The target is mycothiol acetyltransferase.

Target sequence: MDLRPYEPADDDALWELKEAFETDLGAGTGGEEKAATYEAKLTPAYRERYLAWVGRCVADDPRCVTVAAGNDLVGYAFVLPERLAMVWDAAVLNELYVAPEHRGTGIADDLMDAACTLARDQDLPLDRLVLDVDPENARAQAFYDRYGFEPWGEMVAREL

Starting minibinder sequence: SVKAKIERIMEILREEMDEPEMEVIARQLEKFLRVVLGPDRFRLEQYRDPDDGSLVLSVWLFDDDTGELIAFYEASVPADDSN

This is the structural model for those sequences.
């Protein structure tokens, strides 16, 4: 399994992983009905805009999108280019996904290491890597906990 | 400052961004503002302009003590197609 920068020839395969990423987020919280709602926004027009955006990010720095390639693509990591990291003044891991059948094999670890290497090279005010994880995604939270991620900000709620 | 950060973000959105970038930035900015200001000191909305199809991001900031509007920011990205 080789890690390498995304290339335009990967567009169909990356899009499939992106669809799986979005579908897994929906399924993790509300089952198939929420997954179908998330899938409804994954239109051909959105595909074109997303891949064009990926292309712009890779043009800024090829390391922004790293794919895990074997016979097919099995995972990816998407770190925002430095110019889009202005919200947090810190590096942002926008997306990280590994296909379920390839989890637990070290691929996610390798992708995280690549993301951290890029993050350390960015010239940003804070020496941090931030990401957004659904609080109900226990598997993702356990993985990020192992890498030393801690909550940065919180919301509290109560039933009325 | 938070105002200077929002101004810089809006400037970048207007000049270089498309819908996926705006959606990501809006999500990140909402979480950031909730952390630094709390939920009652700002409002953030993202919506599609029904007349021209552009995607719009608006941010309102409110005074801590009075609740009065103290700043408003807006940026839009045009519809991707020529319709």
């Amino acid at each position: 399994m080789d890690l390498r920068p995304y290339e335009p020839a990967d567009d169909d395969a990356l899009w499939e992983l992106k669809e799986a990423f979005e579908t897994d987020l929906g399924a993790g919280t509300g089952g198939e009905e929420k997954a179908a709602t998330y899938e409804a926004k994954l239109t051909p027009a959105y595909r074109e805009r997303y891949l064009a955006w990926v292309g712009r990010c890779v043009a800024d720095d090829p390391r922004c999108v790293t794919v895990a390639a074997g016979n097919d693509l099995v995972g990816y990591a998407f770190v925002l280019p430095e110019r889009l990291a202005m919200v947090w003044d810190a590096a942002v891991l926008n997306e990280l996904y590994v296909a379920p059948e390839h989890r637990g094999t070290g691929i996610a670890d390798d992708l995280m290491d690549a993301a951290c290497t890029l993050a350390r090279d960015q010239d940003l005010p804070l020496d941090r890597l931030v990401l957004d994880v659904d609080p109900e995604n226990a598997r993702a939270q356990a993985f990020y906990d192992r890498y030393g991620f801690e909550p940065w900000g919180e919301m509290v709620a109560r039933e009325l | 400052s938070v105002k200077a950060k929002i101004e810089r973000i809006m400037e970048i959105l207007r000049e270089e961004m498309d819908e996926p970038e705006m959606e990501v930035i809006a999500r990140q900015l909402e979480k950031f503002l909730r952390v630094v200001l709390g939920p009652d000191r700002f409002r953030l909305e993202q919506y599609r302009d029904p007349d021209d199809g552009s995607l719009v991001l608006s941010v309102w900031l409110f005074d801590d003590d009075t609740g009065e509007l103290i700043a408003f920011y807006e940026a839009s990205v045009p519809a991707d197609d020529s319709n």

All structures and binding outcomes here are computed predictions, not experimental measurements.

## Step 1: Pro20Met

Pro20, in the binder's second helix, rests against the target's Tyr46, Arg49 and Trp53. Methionine here is predicted to stabilize the complex, and this design becomes the running best. Met20 keeps those neighbours and adds target Tyr50, probably because its longer, flexible chain reaches further across the aromatic patch.

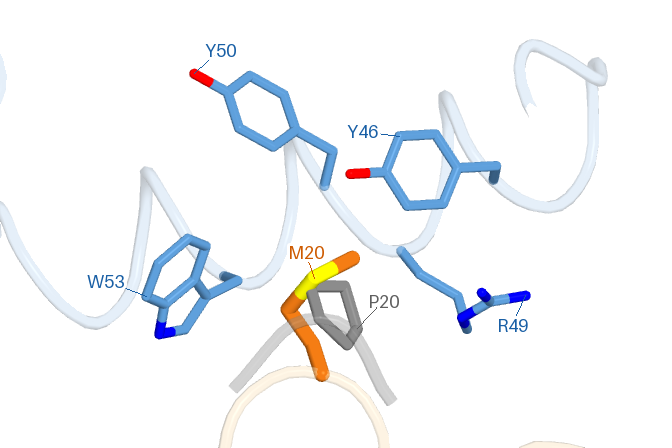
Pro20Met, with the old side chain gray, the new one orange, and target Tyr46, Arg49, Tyr50 and Trp53 blue. Throughout, dashed lines are the polar contacts of just the one model drawn; the text goes by what most predictions agree on, which may be fewer bonds.

## Step 2: Met20Glu + Val35Arg

Met20 covers that patch, while Val35, further along the helix, touches target Trp88 and Gly153. The calculation disfavors the pair. Arg35 adds target Trp152, but Glu20 retains only Trp53. A carboxylate may suit the aromatic surface poorly, though either edit could be responsible.

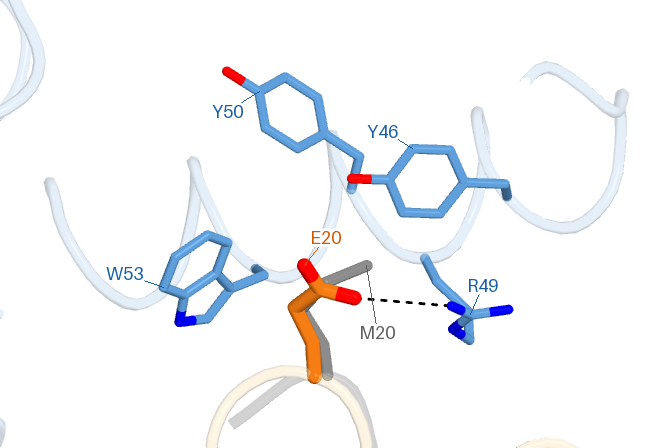
Met20Glu beside target Tyr46, Arg49, Tyr50 and Trp53.

## Step 3: Met20Leu + Lys31His

Met20 changes along with Lys31, which touches target Met155 and forms a salt bridge with Asp132. This variant is predicted to bind more weakly. Leu20 misses both target tyrosines, and His31 meets target Trp88 and Met155 but gives up the bridge. Binder Arg27 now pairs with Asp132, while binder Glu21 loses its bridge to target Arg56. Shorter reach at either edited site may contribute.

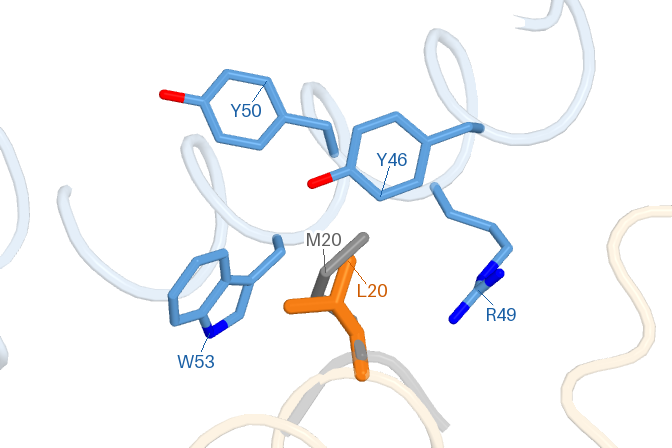
Met20Leu with target Tyr46, Arg49, Tyr50 and Trp53.

## Step 4: Met17Gly + Asp80Asn

Both residues lie in binder loops: Met17 against target Leu84, Asp80 in a salt bridge with target Arg49. The edits are predicted to destabilize the complex greatly. Gly17 has no lasting contact, Asn80 cedes the bridge to binder Glu19, and binder Ile25 leaves target Met86. Lost nonpolar packing and a looser loop are plausible causes.

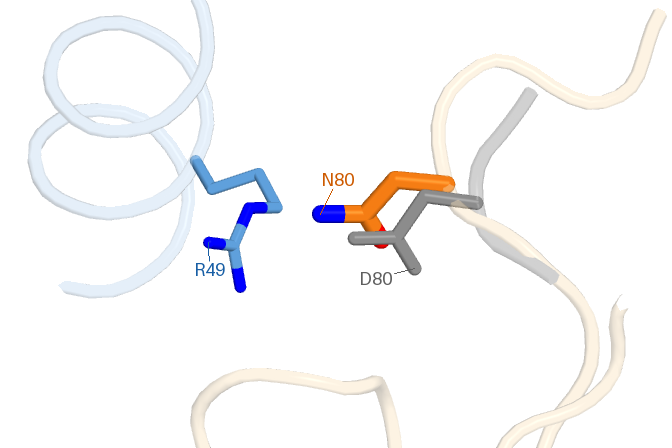
Asp80Asn beside target Arg49.

## Step 5: Asp18Ile + Gln28His

Loop residue Asp18 pairs with target Arg56, while helical Gln28 touches target Val87 and hydrogen-bonds to Trp88. The calculation favors the pair, and both edits are kept. His28 preserves glutamine's contacts, and Ile18 lies against target Trp53 and Arg56. Binder Glu16 and Glu21 also gain contacts with Arg56, as does binder Lys31 with Trp88. The added packing may outweigh the lost salt bridge.

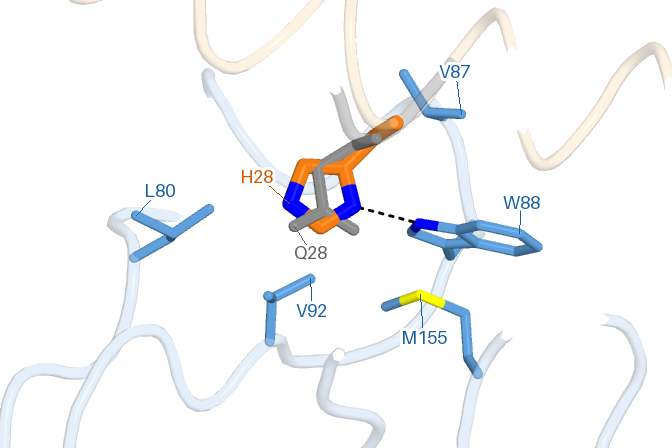
Gln28His among target Leu80, Val87, Trp88, Val92 and Met155.

## Step 6: Glu16Asp + Val35Leu

Glu16, in the same loop, makes a backbone hydrogen bond to target Arg56, and Val35 now touches only target Gly153. Predicted binding tightens, so both edits join the running best. Asp16 adds a salt bridge to Arg56, and the larger Leu35 reaches target Trp152. Either gain could explain the result.

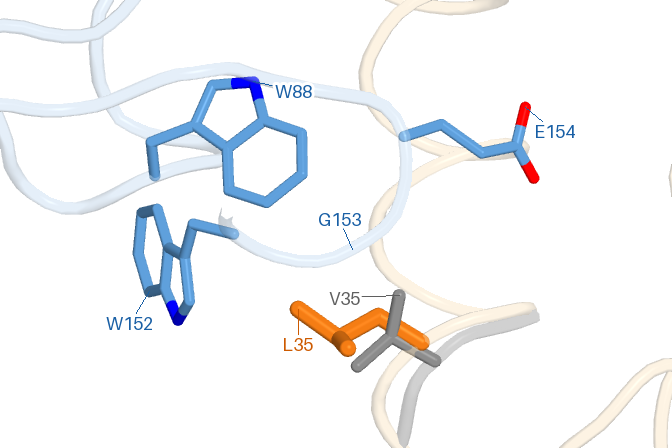
Val35Leu near target Trp88, Trp152, Gly153 and Glu154.

## Step 7: Ile18Asp

Ile18, which leans on target Trp53 and Arg56, reverts to aspartate. The reversal is predicted to destabilize the complex. Asp18 only grazes those residues, and binder Phe32 and Leu35 lose target Val87 and Gly153, respectively. This lone edit shows that the calculation prefers isoleucine here, probably for its nonpolar surface.

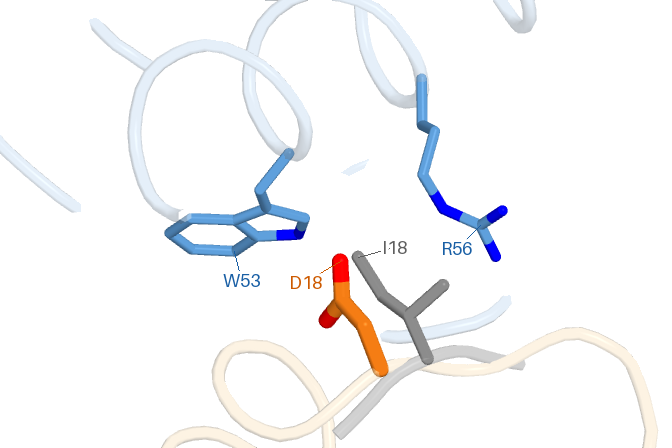
Ile18Asp beside target Trp53 and Arg56.

## Step 8: Glu21Arg

Glu21, early in the second helix, touches target Trp53 and Leu84 and bridges to Arg56 and Arg83. Arginine is strongly disfavored by the calculation. The binder can no longer be placed reliably, so its contacts are unknown. Repulsion from the two target arginines is the likely cause.

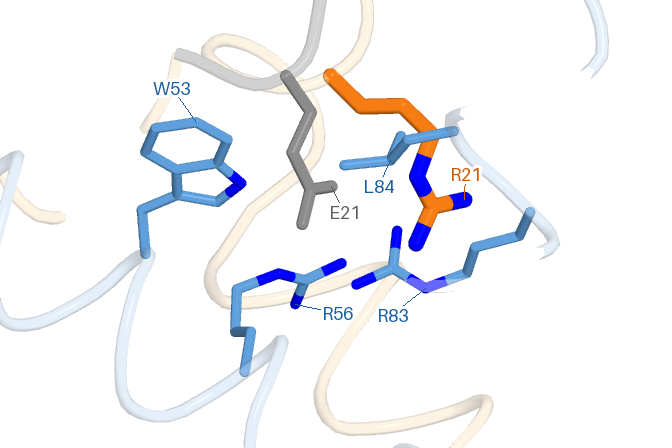
Glu21Arg, overlaid on the earlier design's pose, with target Trp53, Arg56, Arg83 and Leu84.

## Step 9: Ile18Glu + Leu35Met

Ile18 contacts target Trp53 and Arg56, and Leu35 contacts target Trp152 and Gly153. Weaker binding is predicted for this pair. Met35 adds target Trp88, while Glu18 bridges to Arg56 but loses Trp53. As with aspartate, charge pairing seems a poor substitute for packing, although Met35 may share the blame.

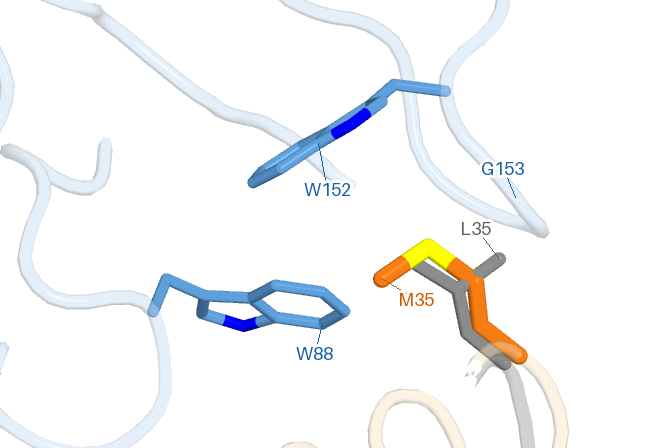
Leu35Met with target Trp88, Trp152 and Gly153.

## Step 10: Ile25Met + Lys31Leu

In the second helix, Ile25 touches target Leu84, and Lys31 lies along target Trp88 and Glu154 while pairing with Asp132. Predicted binding is about the same, and the running best stands. Met25 adds target Val87, and Leu31 keeps lysine's neighbours without the bridge. Binder Met17 and Leu35 lose some packing, so gains and losses may cancel.

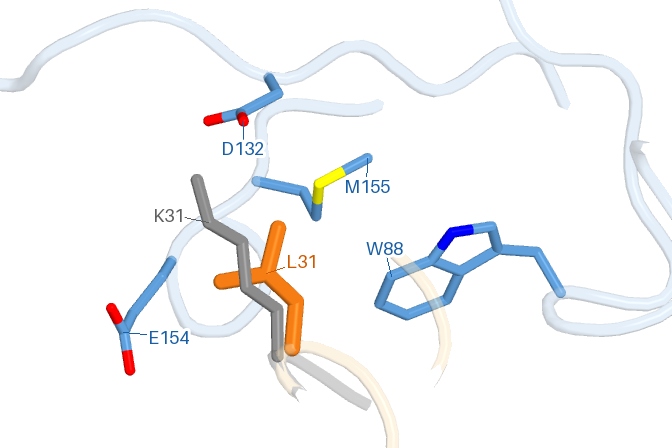
Lys31Leu among target Trp88, Asp132, Glu154 and Met155.

## Step 11: Arg8Met + His28Phe

Arg8, in the first helix, has no stable partner at this stage. His28 touches target Val87 and Met155 and hydrogen-bonds to Trp88. The calculation disfavors these edits. Met8 gains target Met86 and Phe28 gains target Leu80 and Val92, but the hydrogen bond disappears, perhaps costing more than the packing returns.

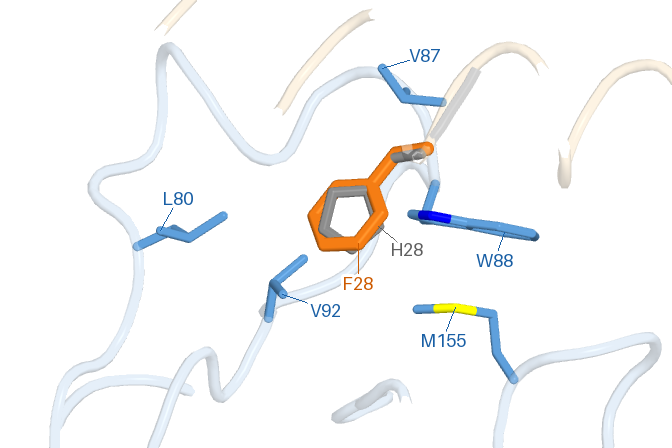
His28Phe among target Leu80, Val87, Trp88, Val92 and Met155.

## Step 12: Met20Gly + His28Tyr

Met20 spans the target's aromatic patch, and His28 bonds to its Trp88. Replacing both is predicted to destabilize the complex severely. No dependable arrangement emerges. Glycine presumably leaves the patch bare, and tyrosine may crowd its site, but their effects cannot be separated.

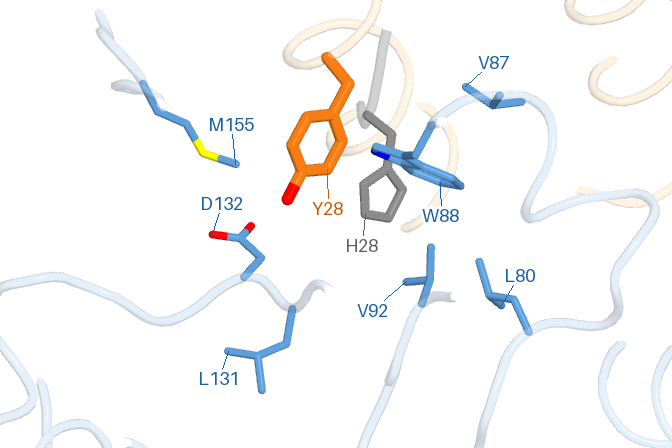
His28Tyr with target Leu80, Val87, Trp88, Val92, Leu131, Asp132 and Met155.

## Step 13: Ile12Leu + Ser82Glu

Ile12, in the first helix, meets target Met86, while Ser82, in the tail, brushes target Glu48 and Arg49. The calculation is indifferent, and neither edit is kept. Leu12 still meets Met86 and Glu82 finds no regular partner, consistent with a conservative swap and a peripheral site.

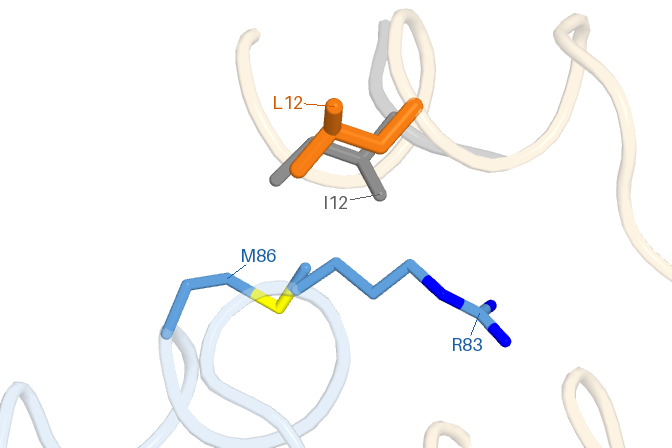
Ile12Leu near target Arg83 and Met86.

## Step 14: Met20Trp + His28Leu

Met20 sits on the aromatic patch, and His28 on target Val87, Trp88 and Met155. Predicted stability hardly changes, leaving the running best in place. Trp20 covers the same residues as methionine. Leu28 loses Met155 but has a backbone hydrogen bond to Trp88. Although neighbouring contacts shift, preserving that coverage and a bond may be enough.

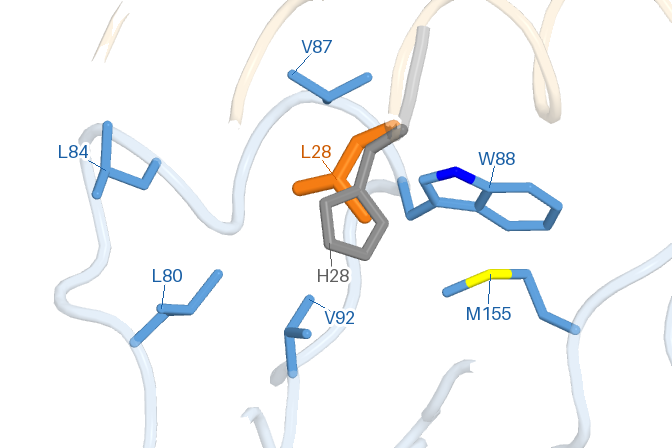
His28Leu among target Leu80, Leu84, Val87, Trp88, Val92 and Met155.

## Step 15: Glu19Phe

Glu19, at the start of the second helix, only skims target Arg49. The variant is predicted to bind about as tightly and is not retained. Phe19 makes no persistent contact, suggesting that it has little to pack against. Binder Arg27 also loses its bridge to target Asp132, without evident cost.

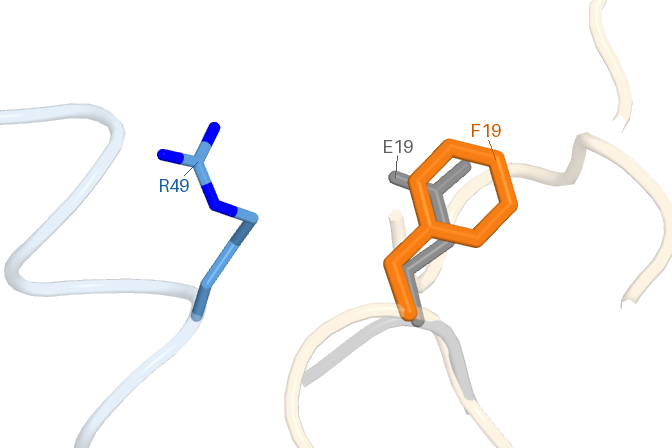
Glu19Phe near target Arg49.

## Step 16: Glu23Gly + Arg27Lys

Helical residues Glu23 and Arg27 form salt bridges with target Arg49 and Asp132, respectively. The calculation neither favors nor disfavors the pair, so it is set aside. Lys27 keeps its bridge while Gly23 loses contact, suggesting that the bridge from position 23 matters little.

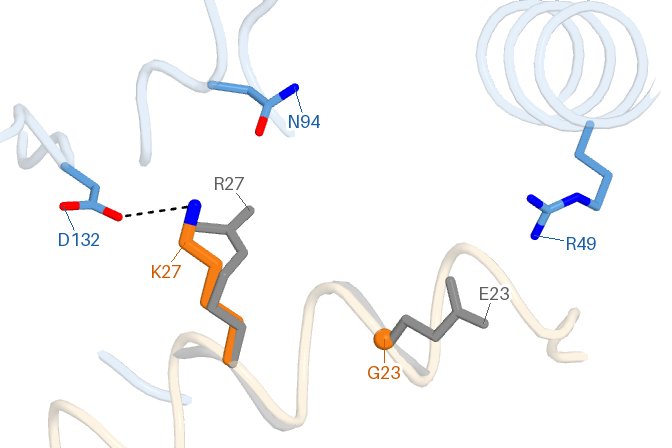
Glu23Gly + Arg27Lys with target Arg49, Asn94 and Asp132.

## What the target wants

The best design carries Glu16Asp + Asp18Ile + Pro20Met + Gln28His + Val35Leu. It is predicted to bind far more tightly than the starting design, with a confidently modelled interface.

Final sequence: SVKAKIERIMEILREDMIEMEMEVIARHLEKFLRLVLGPDRFRLEQYRDPDDGSLVLSVWLFDDDTGELIAFYEASVPADDSN

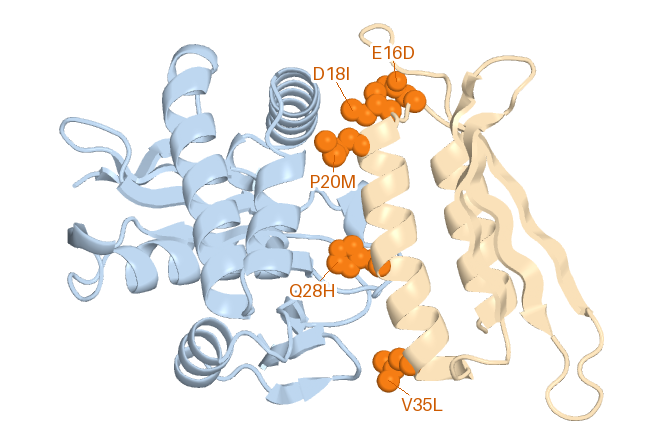
The final complex, with the target pale blue, the binder pale orange and the changed side chains as orange spheres.

The predictions favor an interface carried by the binder's second helix and the loop before it. Around target Trp53, they prefer a nonpolar residue at binder position 18 and one at 20 that also reaches target Tyr46 and Tyr50, such as methionine or tryptophan. Binder Glu21 supplies the negative charge facing target Arg56 and Arg83.

Paired edits give less certain support for binder Asp16 beside target Arg56, Met17 against target Leu84, Leu35 against target Trp152, and a residue at 28 that keeps a hydrogen bond to target Trp88. Binder positions 12, 19, 23, 25, 27 and 82 tolerate the edits tried, as does 31 with leucine.

The predictions argue against arginine at 21 and acidic residues at 18, and more tentatively against glycine at 17 or 20 and phenylalanine or tyrosine at 28. An extra contact or salt bridge does not by itself ensure tighter predicted binding.